Substitutions in a minibinder against a YgjP-like metallopeptidase

The starting design was a 79-residue minibinder that sat with its second and third helices, and the loop between them, against a largely helical surface of a bacterial YgjP-like metallopeptidase domain-containing protein. All structures and outcomes here were predicted by computer, and none was measured.

Target sequence: MPTLKYLPHYPPALVQQAQALFDSGELGALLRSKYPDGHDVQTDKALYQFVSALKQRHLKNAPLPAKVLYDNQQHPLKGTLGTNTTISRVQGGRLKSKSEIRIASLFRELPLPFLQMIVVHELAHLKVRDHDKAFYQLCCHMQPDYHQLEFDLRLWLNWREQRRN

Starting binder: QPPPPKDERKEEFRKRVKEYALELLKENGVDEAAFDEELFEEVLDAYGFDDEDGYEGDFDAWAKGMAAYLFNLILLARQ

A model of the two together, with the target as the first chain:
């Protein structure tokens, strides 16, 4: 079994246990049990409505994005996933794009909680540029289980890559 | 619970996260000795509250969410 990816900065003992779960072949069943359902947010229009509702609920005084869309060229590994990639750096350093929110098109295929988590992430950028503690405080305000969802998404991506092989 | 004064937020956040995580352990029939101090410190170093930070949200809900995250990591680590 390949070594788990996408788990930078997690405690080594925790990564070892996640690796053991991955190697056992049980990871997929556990993730499917926790996240059994997809969603119907499949178009840019539906995504705009989804994002707008969350923004109005939690960030009333922030500007409404002018444009919201799924993006086939957007990698799901934006700063949140801790890749230290050019994608993360461009997203985090480009708050000028706060009038536009782009969601990796992969999230159409993922369970709804992961779509909500990444939307919360992008909405937090309307108010906080960097992925500092204030940023994650805002994410947790909008989605109290944000960190659990991020961890499980990182595991899900490993499981998905295994299936594609 | 209401948020603490700004100069007490770091200590109060840490206290609430620990208290809520211990409550989750108890509610789920897990011995409180399972509380992992090292993991607790690592989570709070990464995502905890600094006294210098502004925070506009619900302080207590944030602490409960962090405690639930820590609790689930503790359960995973015990497998």
């Amino acid at each position: 079994m390949p070594t788990l990816k996408y788990l930078p900065h997690y405690p080594p003992a925790l990564v070892q246990q996640a690796q053991a779960l991955f190697d056992s072949g049980e990871l997929g069943a556990l993730l499917r049990s926790k996240y059994p359902d997809g969603h119907d947010v499949q178009t840019d229009k539906a995504l705009y409505q989804f994002v707008s509702a969350l923004k109005q609920r939690h960030l009333k005084n922030a500007p409404l994005p002018a444009k919201v869309l799924y993006d086939n060229q957007q990698h799901p590994l934006k700063g949140t996933l801790g890749t230290n990639t050019t994608i993360s750096r461009v997203q985090g350093g480009r708050l000028k794009s706060k009038s536009e929110i782009r969601i990796a098109s992969l999230f159409r295929e993922l369970p709804l909680p992961f779509l909500q988590m990444i939307v919360v992430h992008e909405l937090a950028h309307l108010k906080v540029r960097d992925h500092d503690k204030a940023f994650y405080q805002l994410c947790c305000h909008m989605q109290p289980d944000y960190h659990q969802l991020e961890f499980d998404l990182r595991l899900w991506l490993n499981w998905r890559e295994q299936r594609r092989n | 619970q209401p948020p603490p004064p700004k100069d007490e937020r770091k200590e109060e956040f840490r206290k609430r996260v620990k208290e809520y995580a211990l409550e989750l352990l108890k509610e789920n029939g897990v011995d409180e000795a399972a509380f992992d101090e090292e993991l607790f410190e690592e989570v709070l170093d990464a995502y905890g509250f600094d006294d210098e930070d502004g925070y506009e949200g619900d302080f207590d809900a944030w602490a409960k969410g962090m405690a639930a995250y820590l609790f689930n990591l503790i359960l995973l680590a015990r497998q």

From helix 2, the binder's L39 and E42 rested on target P11, and its Y47 on Y136 and H147. In the loop, binder D50 formed a salt bridge with target K133. Along helix 3, binder W62 met target Q137 and C140, M66 met H147, Y69 and N72 met Q148, and L73 and L76 lay against L14 and F151.

The first step, A77->L, was predicted to improve binding greatly. Near the end of helix 3, the alanine had only grazed target Q17, whereas leucine reached A13 and L14, probably burying nonpolar surface that a methyl group left open. The gain came even though binder D50 lost its salt bridge, and this variant became the working design.

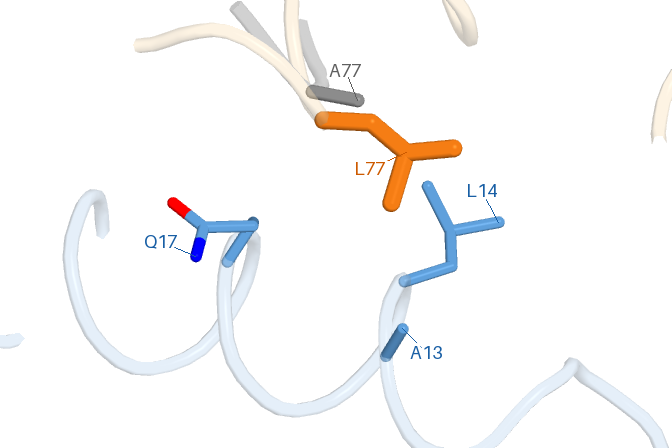
A77->L beside target A13, L14 and Q17, with the old side chain in gray, the new one in orange and target residues in blue. Throughout, dashed lines are the polar contacts of just the one model drawn; the text counts only contacts that most of the models share.

Next door, L76->Q gave a far poorer predicted binder and was dropped. The leucine had nestled among target L14, Q17, A18 and F151, but with glutamine the binder had no reliable placement. A polar amide likely suited this mostly greasy patch badly.

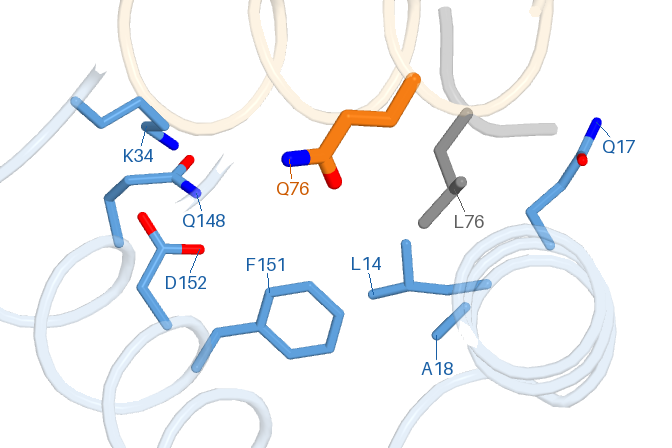
L76->Q with target residues including L14, Q17, A18 and F151.

Y69->Q was predicted to destabilize the complex severely and was also discarded. The tyrosine, midway along helix 3, had lain against target H147 and Q148. The variant could not be positioned with confidence, perhaps because a flexible glutamine could not replace the broad face of a ring.

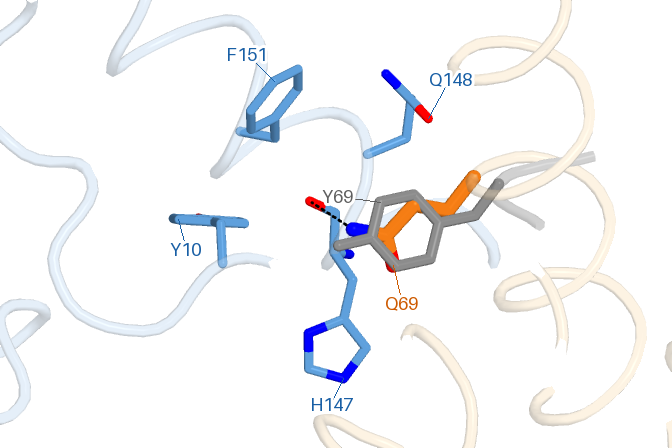
Y69->Q near target Y10, H147, Q148 and F151.

The next step, E42->M + D50->K + A61->I, brought a large predicted loss, leaving the working design as it was. Binder E42 had brushed target P11, D50 had rested on K133, and A61 in helix 3 on P144. No trustworthy arrangement emerged afterward. A lysine facing K133 could have been repelled, or isoleucine could have crowded P144, but the three effects could not be separated.

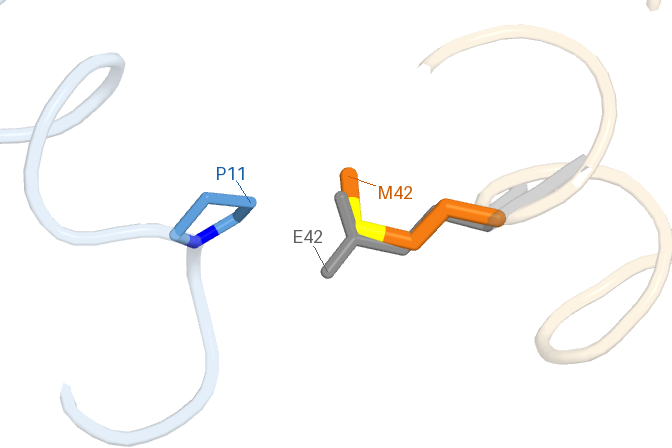
E42->M near target P11, with the variant laid onto the earlier design's pose.

Y47->F + E56->H + G57->P was predicted to be tolerated, with no benefit, and was not kept. Phenylalanine held the tyrosine's contacts with target Y136 and H147, suggesting that the hydroxyl was dispensable. In the loop, position 56 stayed at the margin, while proline traded the glycine's backbone hydrogen bond to target H141 for packing against Q137 and H141.

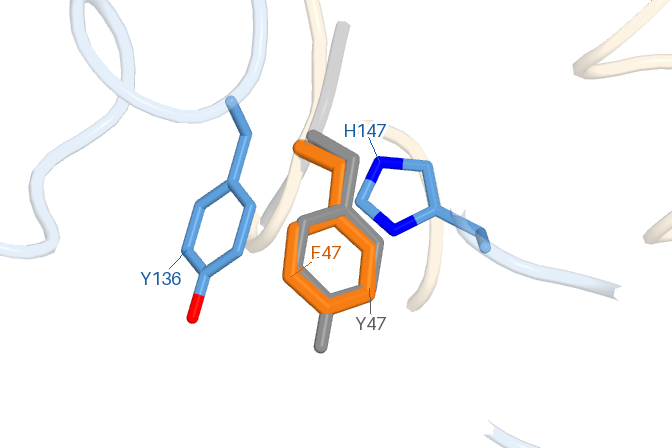
Y47->F beside target Y136 and H147.

L76->F produced a better predicted binder and became the working design. The ring retained the leucine's contacts and extended to target L21, L30 and L155, while its backbone formed a hydrogen bond with Q17. The hydrophobic patch apparently had room that leucine had left unfilled. Elsewhere, binder L39 reached target L14, Q79 reached L21 and the D50 salt bridge returned, although M66 left H147 and N72 lost its hydrogen bond to Q148.

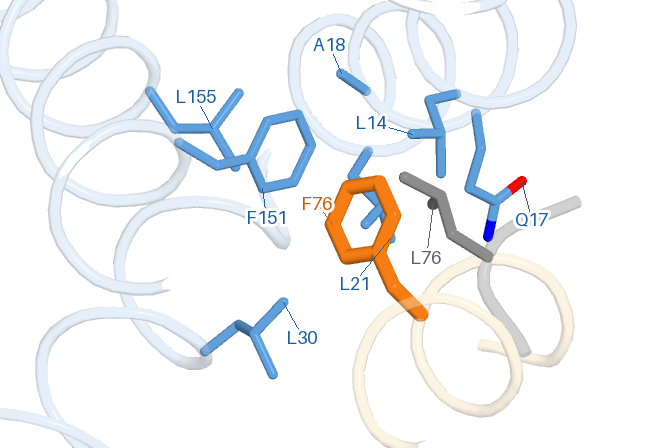
L76->F among target L14, Q17, A18, L21, L30, F151 and L155.

At the same position, F76->I was predicted to be highly damaging, so phenylalanine stayed. Isoleucine still touched target L14, Q17 and F151 but gave up A18, L21, L30, L155 and the backbone hydrogen bond. Being hydrophobic was seemingly not enough, since a shorter side chain that branches near the backbone could not span the patch.

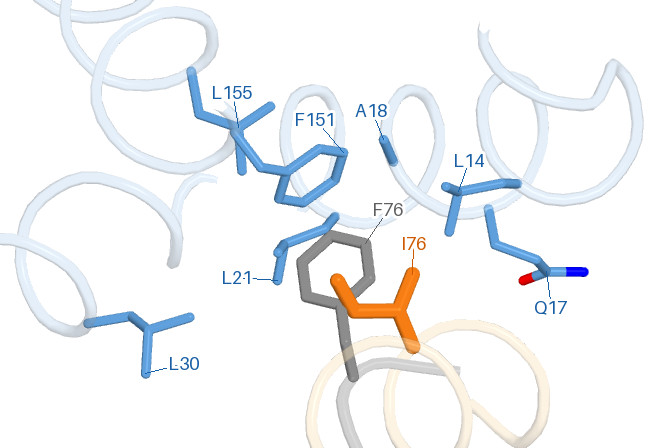
F76->I with target L14, Q17, A18, L21, L30, F151 and L155.

Back in the loop, D50->G left predicted binding essentially unchanged and was not adopted. The aspartate had packed against target K133 and paired with its charge, while glycine made no lasting contact. The salt bridge thus seemed to contribute little, as is common for charge pairs that compete with water.

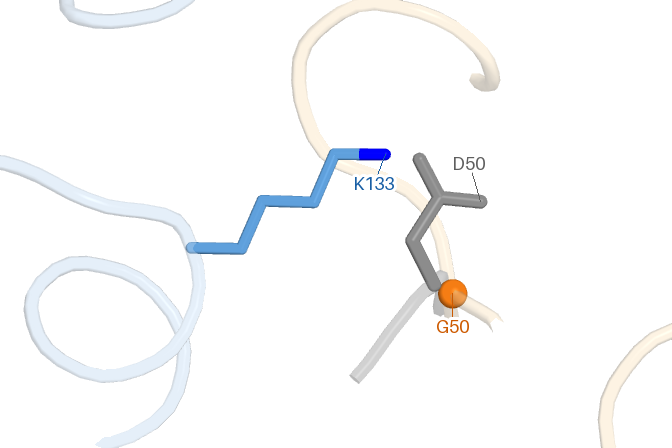
D50->G near target K133.

L77->R was predicted to impair binding, and the leucine was retained. It had covered target A13, L14 and Q17, of which arginine kept only A13. Binder F76 also lost its backbone hydrogen bond to Q17, though Q79 gained one. A charged side chain was probably a poor cover for the nonpolar surface around L14.

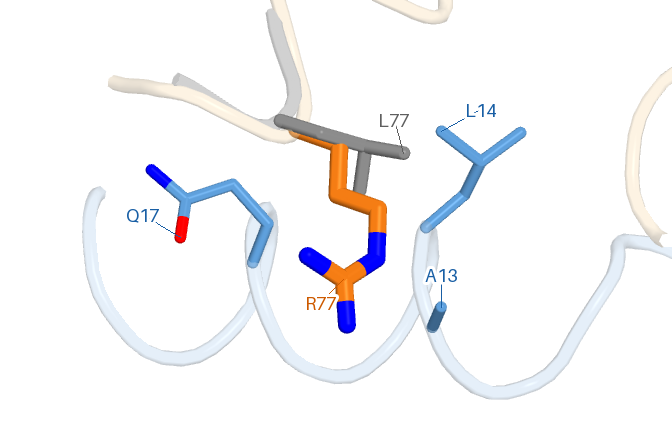
L77->R beside target A13, L14 and Q17.

In helix 2, D45->Q was predicted to be neutral and was set aside. Both side chains only skimmed target K133, so removing the charge presumably cost little. A new backbone hydrogen bond from binder Q79 to target Q17 brought no evident advantage.

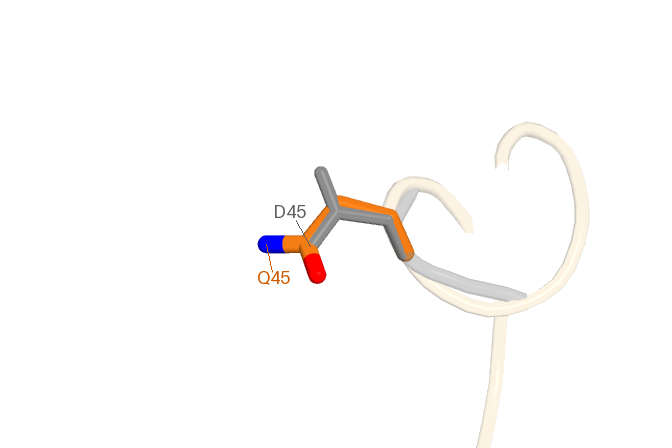
D45->Q, with no target residue close enough to be drawn.

Y69->V caused a steep predicted loss and went no further. As with glutamine, replacing the ring that lay on target H147 and Q148 left the binder without a dependable position. Since both a polar and a small nonpolar replacement fared badly, tyrosine's size and flat shape probably mattered, though the role of its hydroxyl remained untested.

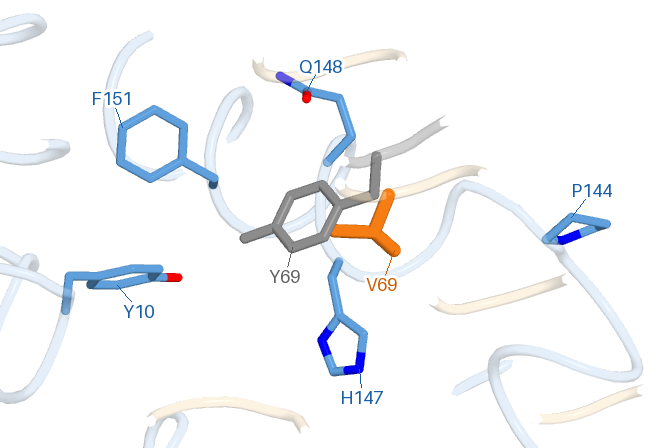
Y69->V near target Y10, P144, H147, Q148 and F151.

G54->Q made no real difference to predicted binding, and the working design kept its glycine. This loop residue had been only just in reach of target Q137, and glutamine found no consistent partner, presumably remaining in solvent.

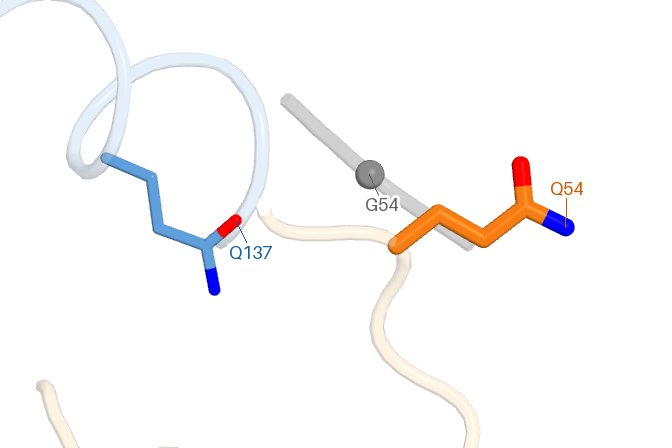
G54->Q near target Q137.

Y47->H + G54->V + F76->Q was predicted to impair binding severely and was rejected. Binder Y47 had rested on target H147, G54 had grazed Q137, and F76 had filled the hydrophobic patch. The variant yielded no credible complex. Glutamine at 76 was a likely contributor, given its earlier effect alone, but the other two substitutions may have added to the damage.

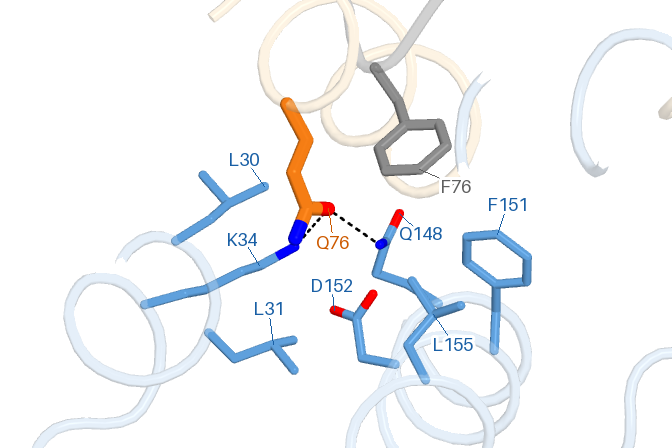
F76->Q with target residues including L30, F151 and L155.

N72->Q in helix 3 was predicted to be tolerated without improving anything, so it was not carried forward. The asparagine by now made only glancing contact with target Q148, and the longer amide did the same.

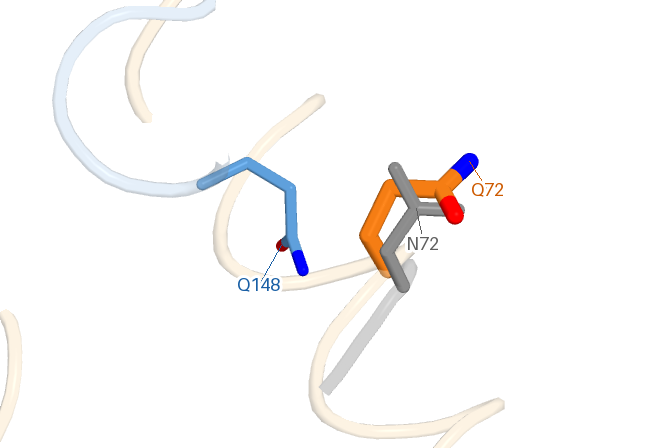
N72->Q near target Q148.

F49->Y + Y55->F + W62->F was predicted to stabilize the complex and became the working design. Position 49 stayed at the fringe of target Q137, the ring at 55 moved from L138 to Q137, and phenylalanine at 62 touched C140 as well as Q137. Binder D50 exchanged its salt bridge for a backbone hydrogen bond to target Q137, E56 paired with K127, and M66 returned to H147. The smaller rings may have let the loop and the start of helix 3 settle more closely, but no single substitution could be credited.

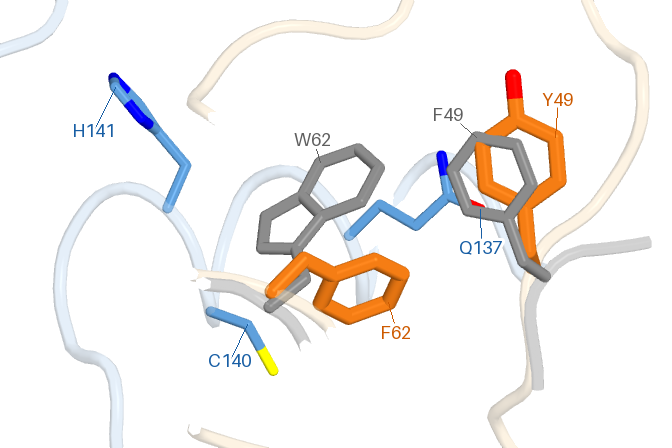
W62->F and F49->Y near target Q137, C140 and H141.

F76->V was a much poorer predicted binder and was discarded. Valine touched target L14, Q17 and L21 and kept the backbone hydrogen bond, but lost A18, L30, F151 and L155. The binder shifted, forming new backbone hydrogen bonds through G48 and regaining the D50 salt bridge while losing the E56 one. Those polar additions apparently could not make up for an underfilled patch.

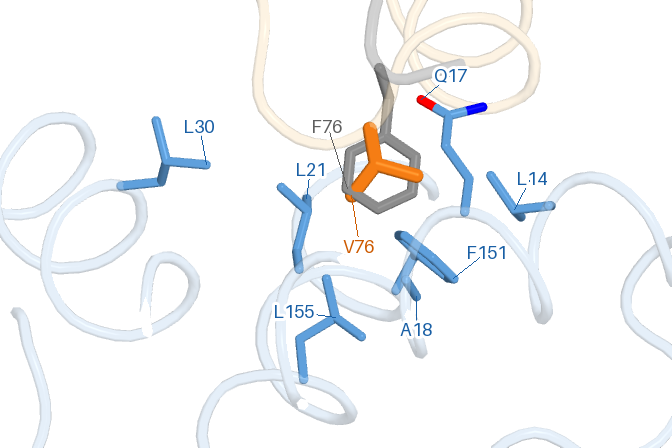
F76->V with target L14, Q17, A18, L21, L30, F151 and L155.

The best design overall carried F49->Y + Y55->F + W62->F + L76->F + A77->L. It was a far better predicted binder than the start, with a confidently modelled interface.

Final binder: QPPPPKDERKEEFRKRVKEYALELLKENGVDEAAFDEELFEEVLDAYGYDDEDGFEGDFDAFAKGMAAYLFNLILFLRQ

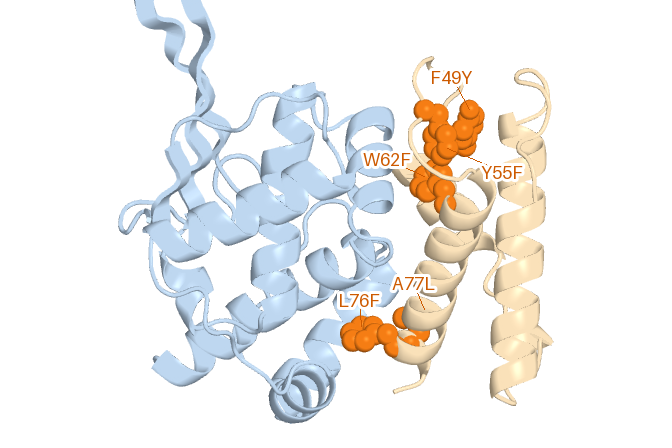
The whole final complex, with the target in pale blue, the binder in pale orange and side chains that differ from the start as orange spheres.

On this target, the predictions favored thorough nonpolar coverage by helix 3. Binder position 76 did best with phenylalanine, which reached target A18, L21, L30, F151 and L155, and position 77 with leucine over A13, L14 and Q17. Position 69 needed its tyrosine against target H147 and Q148, at least among the residues tried. Binder L73 and M66 supported this stretch but were never varied.

Around it, the predictions accepted tyrosine or phenylalanine at binder position 47, against target Y136 and H147, and favored Y49, F55 and F62 as a set near target Q137 and C140. Single substitutions at binder positions 45, 50, 54 and 72 changed little, so polar contacts there offered little leverage. What the predictions argued against was glutamine, isoleucine or valine at 76, glutamine or valine at 69, and arginine at 77.